# An antibody Fv against a MoaD family protein

The starting design is an antibody Fv that lies across a strand and a neighbouring helix and loop of a MoaD family protein from a Nitrososphaerales archaeon.

Target: MIKTQVRLLGDLREAMGKEKLEIELSSNLSLKELIEDKLLRYEKLEEHLIDPATKKIRTDIIILVNERSIESSIESEIVKDGDIITLAPVVAGG

Starting design: VH: QVQLQQSGAELVRPGTSVKISCKASGYSSTIHEMGWVKQRPGHGLEWIGDIGIRSGDTNYNEKFKGKATLTADTSSSTAYMQLSSLTSEDSAVYFCATYELRESYWGQGTTLTVSS VL: DIQMTQSSSSFSVSLGDRTTITCKASEDKVLYLAWFQQKPGNAPRLLISGTSRLQTGVPSRFSGSGSGKDYTLSITSLQTEDVATYYCQQDDFNYSTFGGGTKLEIK

This is the structural model for those sequences.
């Protein structure tokens, strides 16, 4: 069993009413599989994660794994036990 | 449109196992997870578990751990549920359903009768 | 696990009346709440997804609301075809639970 956490910031947090999702996995998923197979099933997340015009993840969302940018594509990043994955909309600097 | 076709009714003896299939057709590329639901005559709906069609990732209702085993064949878009050590308590209609929370497509149900 | 309690297992309502069916979660962890209609011999039919989103082909007399631990399905102007059993379903990301069902009858 793999236990990971997804942190939702900005309008993602407000849409879901939660900052943290505690996720239990029975197998090692890529980050793409986690997003597409687990997160996008929830219509509130899908509505706020996906740009309806492109049908791709919003370009203003930064994806962090353990507070660091992913080093490769979401297809090749494997979610490990204890990972904290952050989905953060970029806010224009204040 | 997605269509879910389940395997036919089963009549089996106690102590045996059965494997129920659920084949998705139509627009199967959008199906990410398949859920399984039990309904005994005169009873409500009971979530058994779900399986990621591409990933094989499973979640089980604790009540069904050791009873149900979920598998999937990605290439044929078919999910399977094996029920083991059957008793009369397992006699029910079993449904597969797409676990697409925005939309839900259900199989026709598979009636399992475990004769004593 | 989150338990979903539907307050009534059955009740009778007059044709044309408004009725409500409630579900209460044991914990404030619900991420997704849906309502299903099931008639004898059929698979359940999704009526409402995401607490309040009416499904295509479902009459507008059905509506859903709620948050936290308390959720409601409302049916206005009850019709004979609304005789069925209604289930709520919650999902907390890892696990799902159905309510016990509410059988709706016309008196």
């Amino acid at each position: 069993m793999i236990k990971t956490q997804v942190r939702l910031l900005g309008d993602l947090r407000e849409a879901m009413g939660k900052e943290k999702l505690e996720i239990e996995l029975s197998s090692n998923l890529s980050l793409k599989e986690l997003i597409e197979d687990k997160l996008l099933r929830y219509e509130k997340l899908e509505e706020h994660l996906i740009d309806p015009a492109t049908k791709k993840i919003r370009t203003d969302i930064i994806i962090l794994v353990n507070e660091r940018s992913i080093e490769s594509s979401i297809e090749s990043e494997i979610v490990k036990d204890g990972d904290i994955i952050t989905l953060a909309p970029v806010v224009a600097g204040g | 449109q997605v269509q879910l076709q389940q395997s036919g009714a089963e009549l089996v003896r106690p102590g045996t196992s059965v494997k129920i299939s659920c084949k998705a057709s139509g627009y199967s590329s959008t199906i990410h997870e398949m859920g399984w639901v039990k309904q005994r005559p005169g009873h409500g709906l009971e979530w058994i578990g779900d399986i990621g069609i591409r990933s094989g990732d499973t979640n089980y209702n604790e009540k069904f751990k050791g009873k149900a085993t979920l598998t999937a064949d990605t290439s044929s878009s078919t999910a399977y549920m094996q029920l083991s050590s059957l008793t009369s308590e397992d006699s029910a209609v079993y449904f597969c359903a797409t676990y697409e929370l925005r939309e839900s497509y259900w199989g026709q149900g598979t009636t399992l009768t475990v004769s004593s | 696990d989150i338990q979903m309690t539907q307050s009534s297992s059955s009740f009778s309502v007059s044709l044309g009346d408004r009725t409500t069916i409630t579900c209460k979660a044991s914990e404030d962890k619900v991420l997704y709440l849906a309502w299903f209609q099931q008639k004898p011999g059929n698979a359940p039919r999704l009526l409402i997804s995401g607490t309040s989103r009416l499904q295509t082909g479902v009459p507008s007399r059905f509506s859903g609301s709620g948050s936290g631990k308390d959720y409601t399905l409302s049916i206005t102007s009850l019709q004979t075809e609304d005789v069925a059993t209604y289930y709520c379903q919650q999902d907390d990301f890892n696990y799902s639970t159905f309510g016990g069902g509410t059988k709706l009858e016309i008196k």

Numbering is sequential along each chain. Binder residues carry a VH or VL label, and unlabelled residues belong to the target. Every structure and binding outcome here is predicted, not measured.

At the centre, VL Phe93 nestles among target Leu21, Ile23, Lys38, Leu39 and Tyr42. VL Asn94 and VL Tyr95 hydrogen-bond to the strand, and VH Asp57 to the loop that follows it. Around them, VH Arg54, VH Arg102 and VL Arg53 meet acidic side chains.

## CDR-L1 beside Lys18

Predicted binding after VL Val30→Ile improves. The valine has no lasting contact with the target, whereas isoleucine grazes Lys18, and neighbouring VL Leu31 gains contact with Tyr42. The extra methyl group may help by settling the loop. This mutation is carried forward.

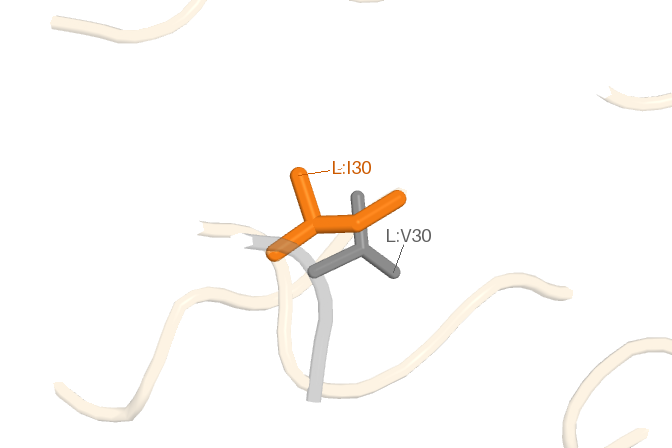
VL Val30→Ile, with the old side chain gray and the new one orange; target residues, blue in other close-ups, are too distant to be drawn. Only one of the repeated predictions is pictured each time, with dashes for its possible hydrogen bonds; the text follows the consensus of the predictions, so the two can differ.

## The serine loop and the Tyr42 patch

The VH Asp57→Gly + VH Leu101→Lys + VL Asp91→Ser variant is predicted to bind far worse, and no reliable placement emerges. VH Asp57 normally hydrogen-bonds to Ser26 and Ser27 and pairs with Lys38, VH Leu101 rests against Arg41 and Tyr42, and VL Asp91 hydrogen-bonds to Tyr42. Losing the carboxylates or putting lysine beside Arg41 could each be responsible.

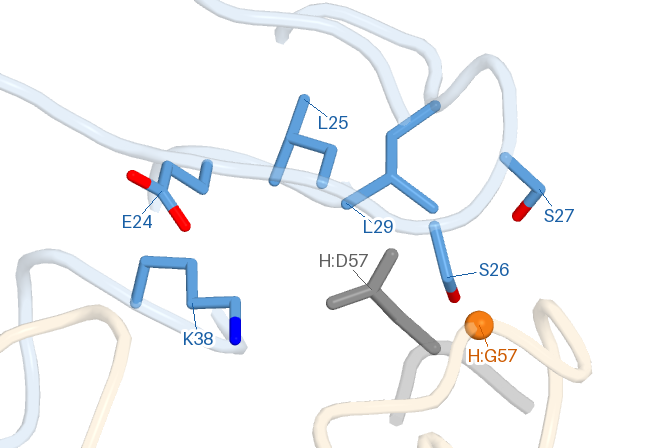
VH Asp57→Gly beside target Ser26, Ser27 and Lys38.

Given VL Ser49→Glu + VL Asp92→Glu + VL Phe93→His, the variant is expected to fall far short of the best design so far. Its position on the target is uncertain. The first two original residues only brush Glu43 and Tyr42, respectively, so suspicion falls on putting polar histidine in the phenylalanine's hydrophobic seat, although a new acid near Glu43 could also hurt.

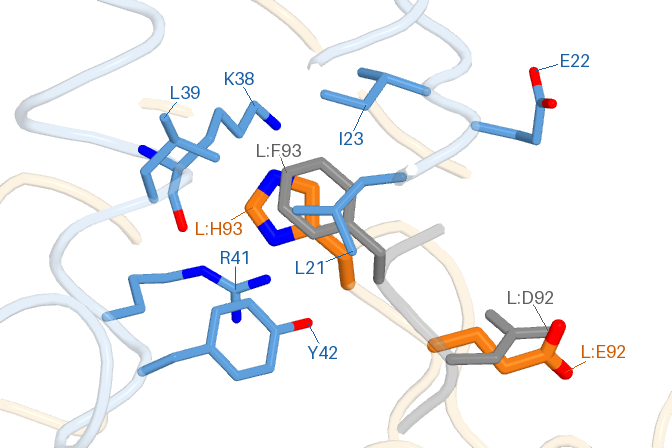
VL Phe93→His + VL Asp92→Glu laid onto the earlier pose, with target Leu21, Ile23, Leu39 and Tyr42.

Modelled binding after VH Ser55→Asp + VL Asp92→Ser + VL Tyr95→Ser deteriorates sharply, leaving no convincing complex. The tyrosine that leans on Glu24 and hydrogen-bonds to it is gone, and aspartate replaces a serine that skims target Glu33 and Asp37. Lost contact and charge repulsion are both plausible causes.

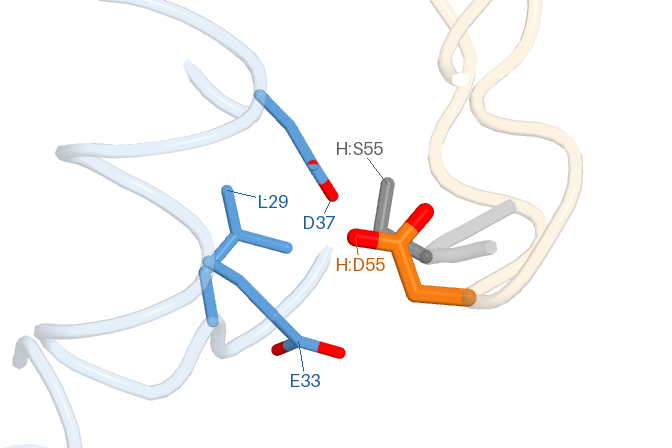
VH Ser55→Asp laid onto the earlier pose, near target Leu29, Glu33 and Asp37.

## The acidic rim

The VH Arg102→Lys variant is predicted to bind worse. Arginine forms salt bridges with Glu46 and Glu47, while lysine still lies against Glu43 but pairs only with Glu46. VH Arg54 also loses its bridge to Asp37. Since charge is unchanged, arginine's reach and broad guanidinium group probably matter.

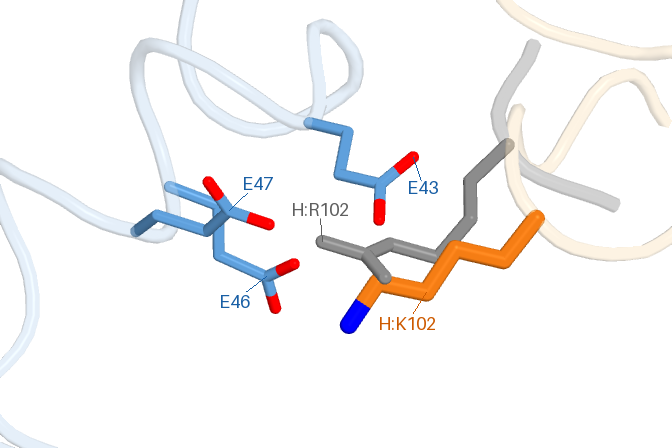
VH Arg102→Lys with target Glu43, Glu46 and Glu47.

With VH Arg54→Tyr + VL Gly50→Tyr + VL Asn94→His, the variant is expected to trail the best design so far badly, and it cannot be placed with confidence. It gives up the arginine bridging Glu36 and Asp37 and the asparagine bonded to the backbone of Glu22 and Glu24, while adding bulk beside Glu43. These effects cannot be separated.

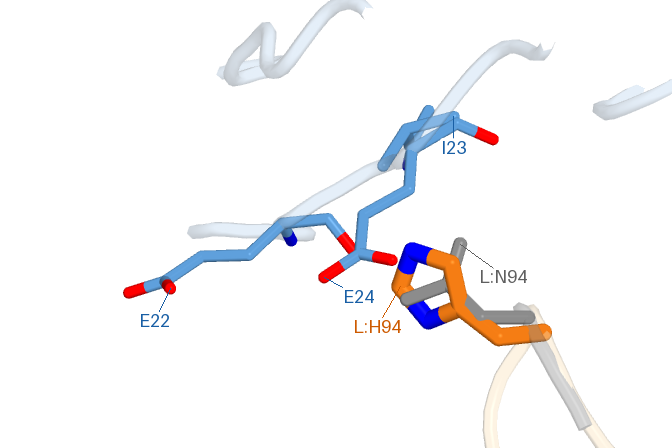
VL Asn94→His beside target Glu22, Ile23 and Glu24.

Computed binding after VL Gly50→Leu deteriorates. Glycine hardly reaches Glu43, while leucine presses against both Glu43 and Lys44. Contacts rearrange elsewhere: VH Asp50 gains a salt bridge to Arg41, but VH Glu33 loses Lys38 and VH His32 no longer rests on Asp37. The added bulk may disturb how the heavy chain sits.

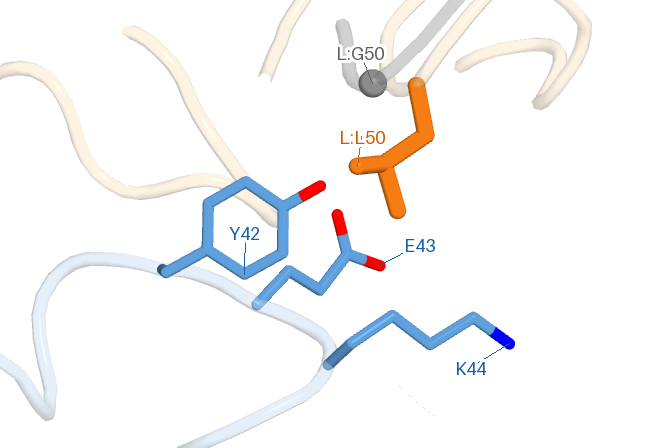
VL Gly50→Leu with target Tyr42, Glu43 and Lys44.

## Along the strand

The VH Asp57→Tyr variant is predicted to bind far worse. The ring keeps contact with Leu25, Leu29 and Lys38, and a hydrogen bond to the Ser26 backbone survives. The other bonds to Ser26 and Ser27 disappear, as does the Lys38 salt bridge. This site appears to favor a compact carboxylate that accepts several hydrogen bonds at once.

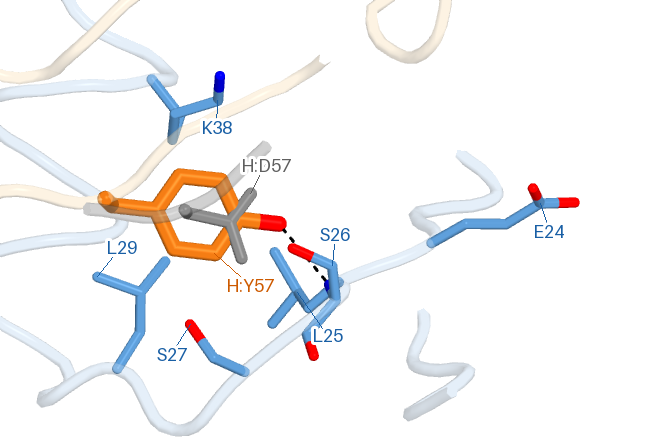
VH Asp57→Tyr among target Leu25, Ser26, Ser27, Leu29 and Lys38.

Given VH Arg54→Asn + VL Ser49→Tyr + VL Phe93→Leu, the variant is expected to fall far below the best design so far, with no dependable binding geometry. Leucine is hydrophobic but may not fill the phenylalanine's space. Removing the arginine's salt bridges or crowding Glu43 with tyrosine could matter just as much.

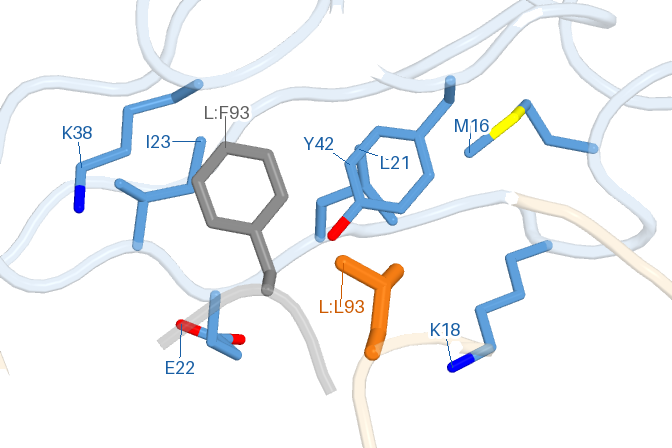
VL Phe93→Leu with target Leu21, Ile23, Lys38 and Tyr42.

Predicted binding after VH Asp57→Tyr + VL Asn94→Asp + VL Tyr95→Asn deteriorates. The Fv shifts, and VH Tyr57 contacts only Lys38. VL Asp94 just brushes Lys18 and Glu22, and VL Asn95 holds nothing steadily, so both positions lose their hydrogen bonds to the strand. The penalty is smaller than for VH Asp57→Tyr alone, perhaps because the shift accommodates the ring.

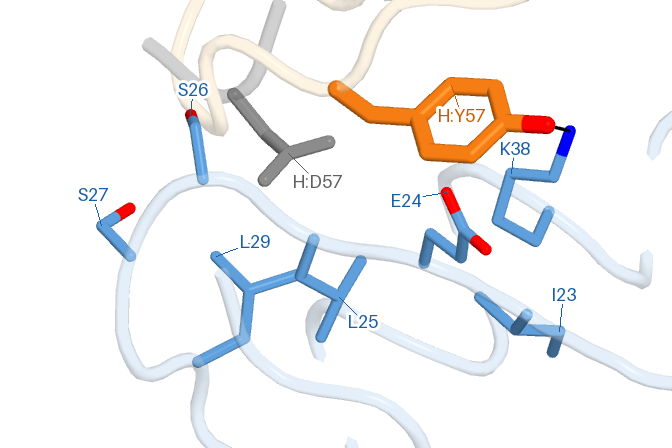
VH Asp57→Tyr with target Ile23 through Ser27, Leu29 and Lys38.

The VL Asn94→Leu variant is predicted to bind far worse and finds no well-defined seat. Leucine is similar in size to asparagine, but its side chain cannot hydrogen-bond to the backbone of Glu22 and Glu24. The amide probably helps align CDR-L3 with the strand.

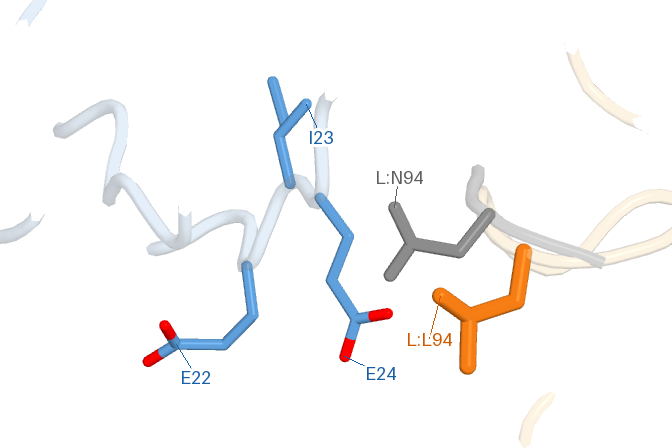
VL Asn94→Leu beside target Glu22, Ile23 and Glu24.

## Around Arg41, Tyr42 and Glu22

Given VH Glu33→Ser + VH Tyr99→Arg + VL Asp92→Tyr, the variant is expected to surpass the best design so far in binding. Where VL Asp92 only grazes Tyr42, the tyrosine lies against Glu22 and hydrogen-bonds to its backbone. VH Arg99 trades ring contact with Arg41 for a hydrogen bond from its own backbone, though it brings like charges close. VH Ser33 gives up the glutamate's contacts with Lys38 and Arg41.

Elsewhere, VL Asp28 pairs with Lys18 and VL Asn94 bonds to Lys38, while VH Arg54 releases Glu36. No single mutation can take the credit, and all three are carried forward.

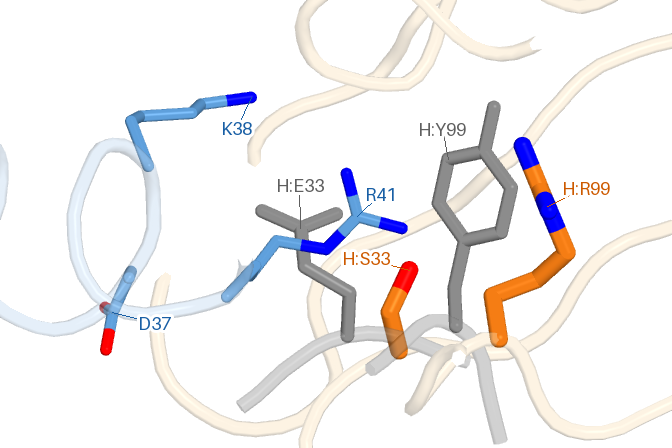
VH Glu33→Ser + VH Tyr99→Arg near target Asp37, Lys38 and Arg41.

Modelled binding after VH Leu101→Glu deteriorates. Leucine covers Arg41 and Tyr42. Glutamate keeps Tyr42 and bonds to the Glu43 backbone, but leaves Arg41 and puts its charge near the Glu43 carboxylate. The new links to Lys18 and Lys38 also vanish. Repulsion and lost nonpolar contact probably outweigh the added bond.

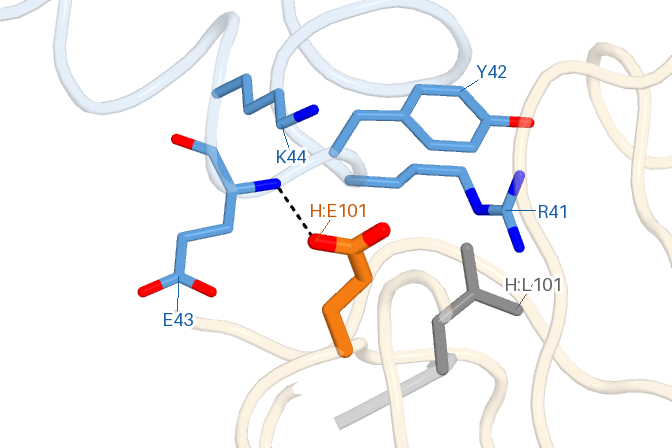
VH Leu101→Glu with target Arg41, Tyr42, Glu43 and Lys44.

The VH Ile31→Val + VH Ser33→Leu + VH Arg102→Lys variant is predicted to bind worse. VH position 31 stays clear of the target, and VH Leu33 scarcely reaches Arg41. Lysine loses the arginine's hold on the Arg41 backbone, Glu43 and Glu46, making it the likeliest cause, since that mutation also costs on its own.

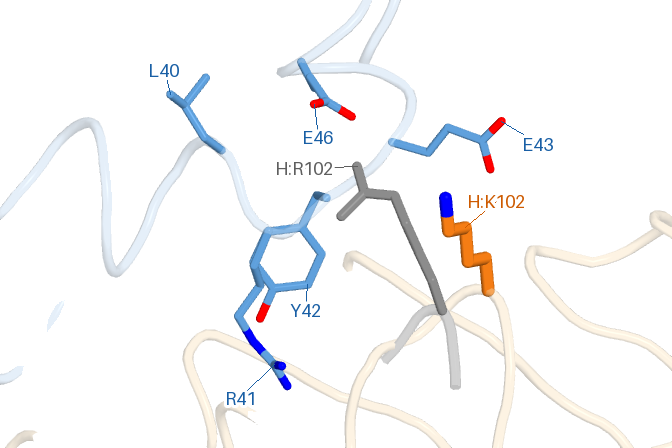
VH Arg102→Lys with target Arg41, Glu43 and Glu46.

With VH Thr58→Asn + VL Leu31→Tyr + VL Phe93→His, the variant is expected to fall far short of the best design so far. VH Asn58 keeps its backbone bond to Ser26, and VL Tyr31 adds contact with Met16 and a bond to Lys18. VL His93, however, turns to Glu22 and leaves Leu21, Ile23, Lys38 and Leu39, while VH Leu101 loses Arg41 and Tyr42. Vacating the hydrophobic patch is the most plausible explanation, though it is not isolated here.

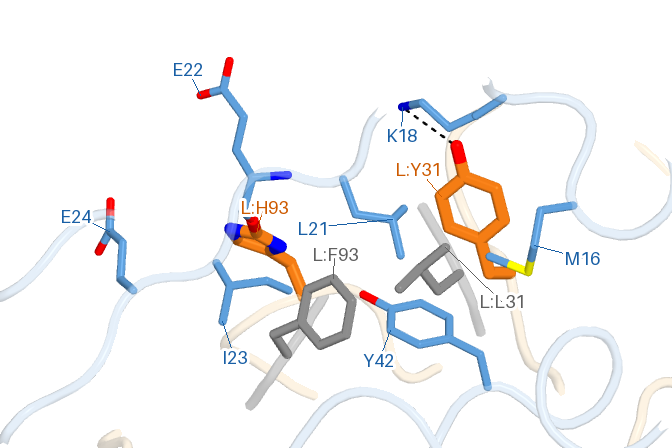
VL Phe93→His + VL Leu31→Tyr with target Met16, Lys18, Leu21, Glu22, Ile23 and Tyr42.

## The whole interface

The best design overall carries VH Glu33→Ser + VH Tyr99→Arg + VL Val30→Ile + VL Asp92→Tyr. It is predicted to bind far better than the start, with a confidently modelled interface.

Final design: VH: QVQLQQSGAELVRPGTSVKISCKASGYSSTIHSMGWVKQRPGHGLEWIGDIGIRSGDTNYNEKFKGKATLTADTSSSTAYMQLSSLTSEDSAVYFCATRELRESYWGQGTTLTVSS VL: DIQMTQSSSSFSVSLGDRTTITCKASEDKILYLAWFQQKPGNAPRLLISGTSRLQTGVPSRFSGSGSGKDYTLSITSLQTEDVATYYCQQDYFNYSTFGGGTKLEIK

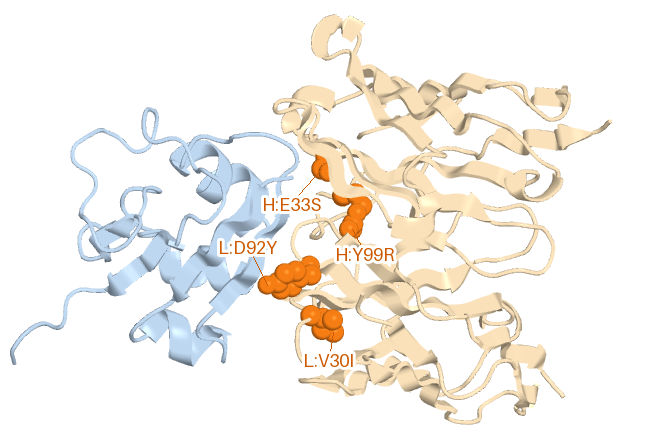
The final complex, with the target pale blue, the binder pale orange and side chains that differ from the start as orange spheres.

The predictions favor a hydrophobic centre, with phenylalanine at VL 93 among Leu21, Ile23, Leu39 and Tyr42, and leucine at VH 101 over Arg41 and Tyr42. The case for phenylalanine rests on its contacts and on combined mutations. Single mutations support aspartate at VH 57 for the serine loop and Lys38, asparagine at VL 94 for hydrogen bonding, and arginine at VH 102 for the acidic rim. Less directly, the predictions support keeping VH Arg54 by Asp37 and VL Tyr95 on Glu24.

Predicted gains come from around these anchors: isoleucine at VL 30, and VH Ser33, VH Arg99 and VL Tyr92 as a set. The predictions argue against replacing the polar anchors with hydrophobic side chains, adding an acid beside Glu43, or putting bulk at VL 50, even when the change makes new contacts.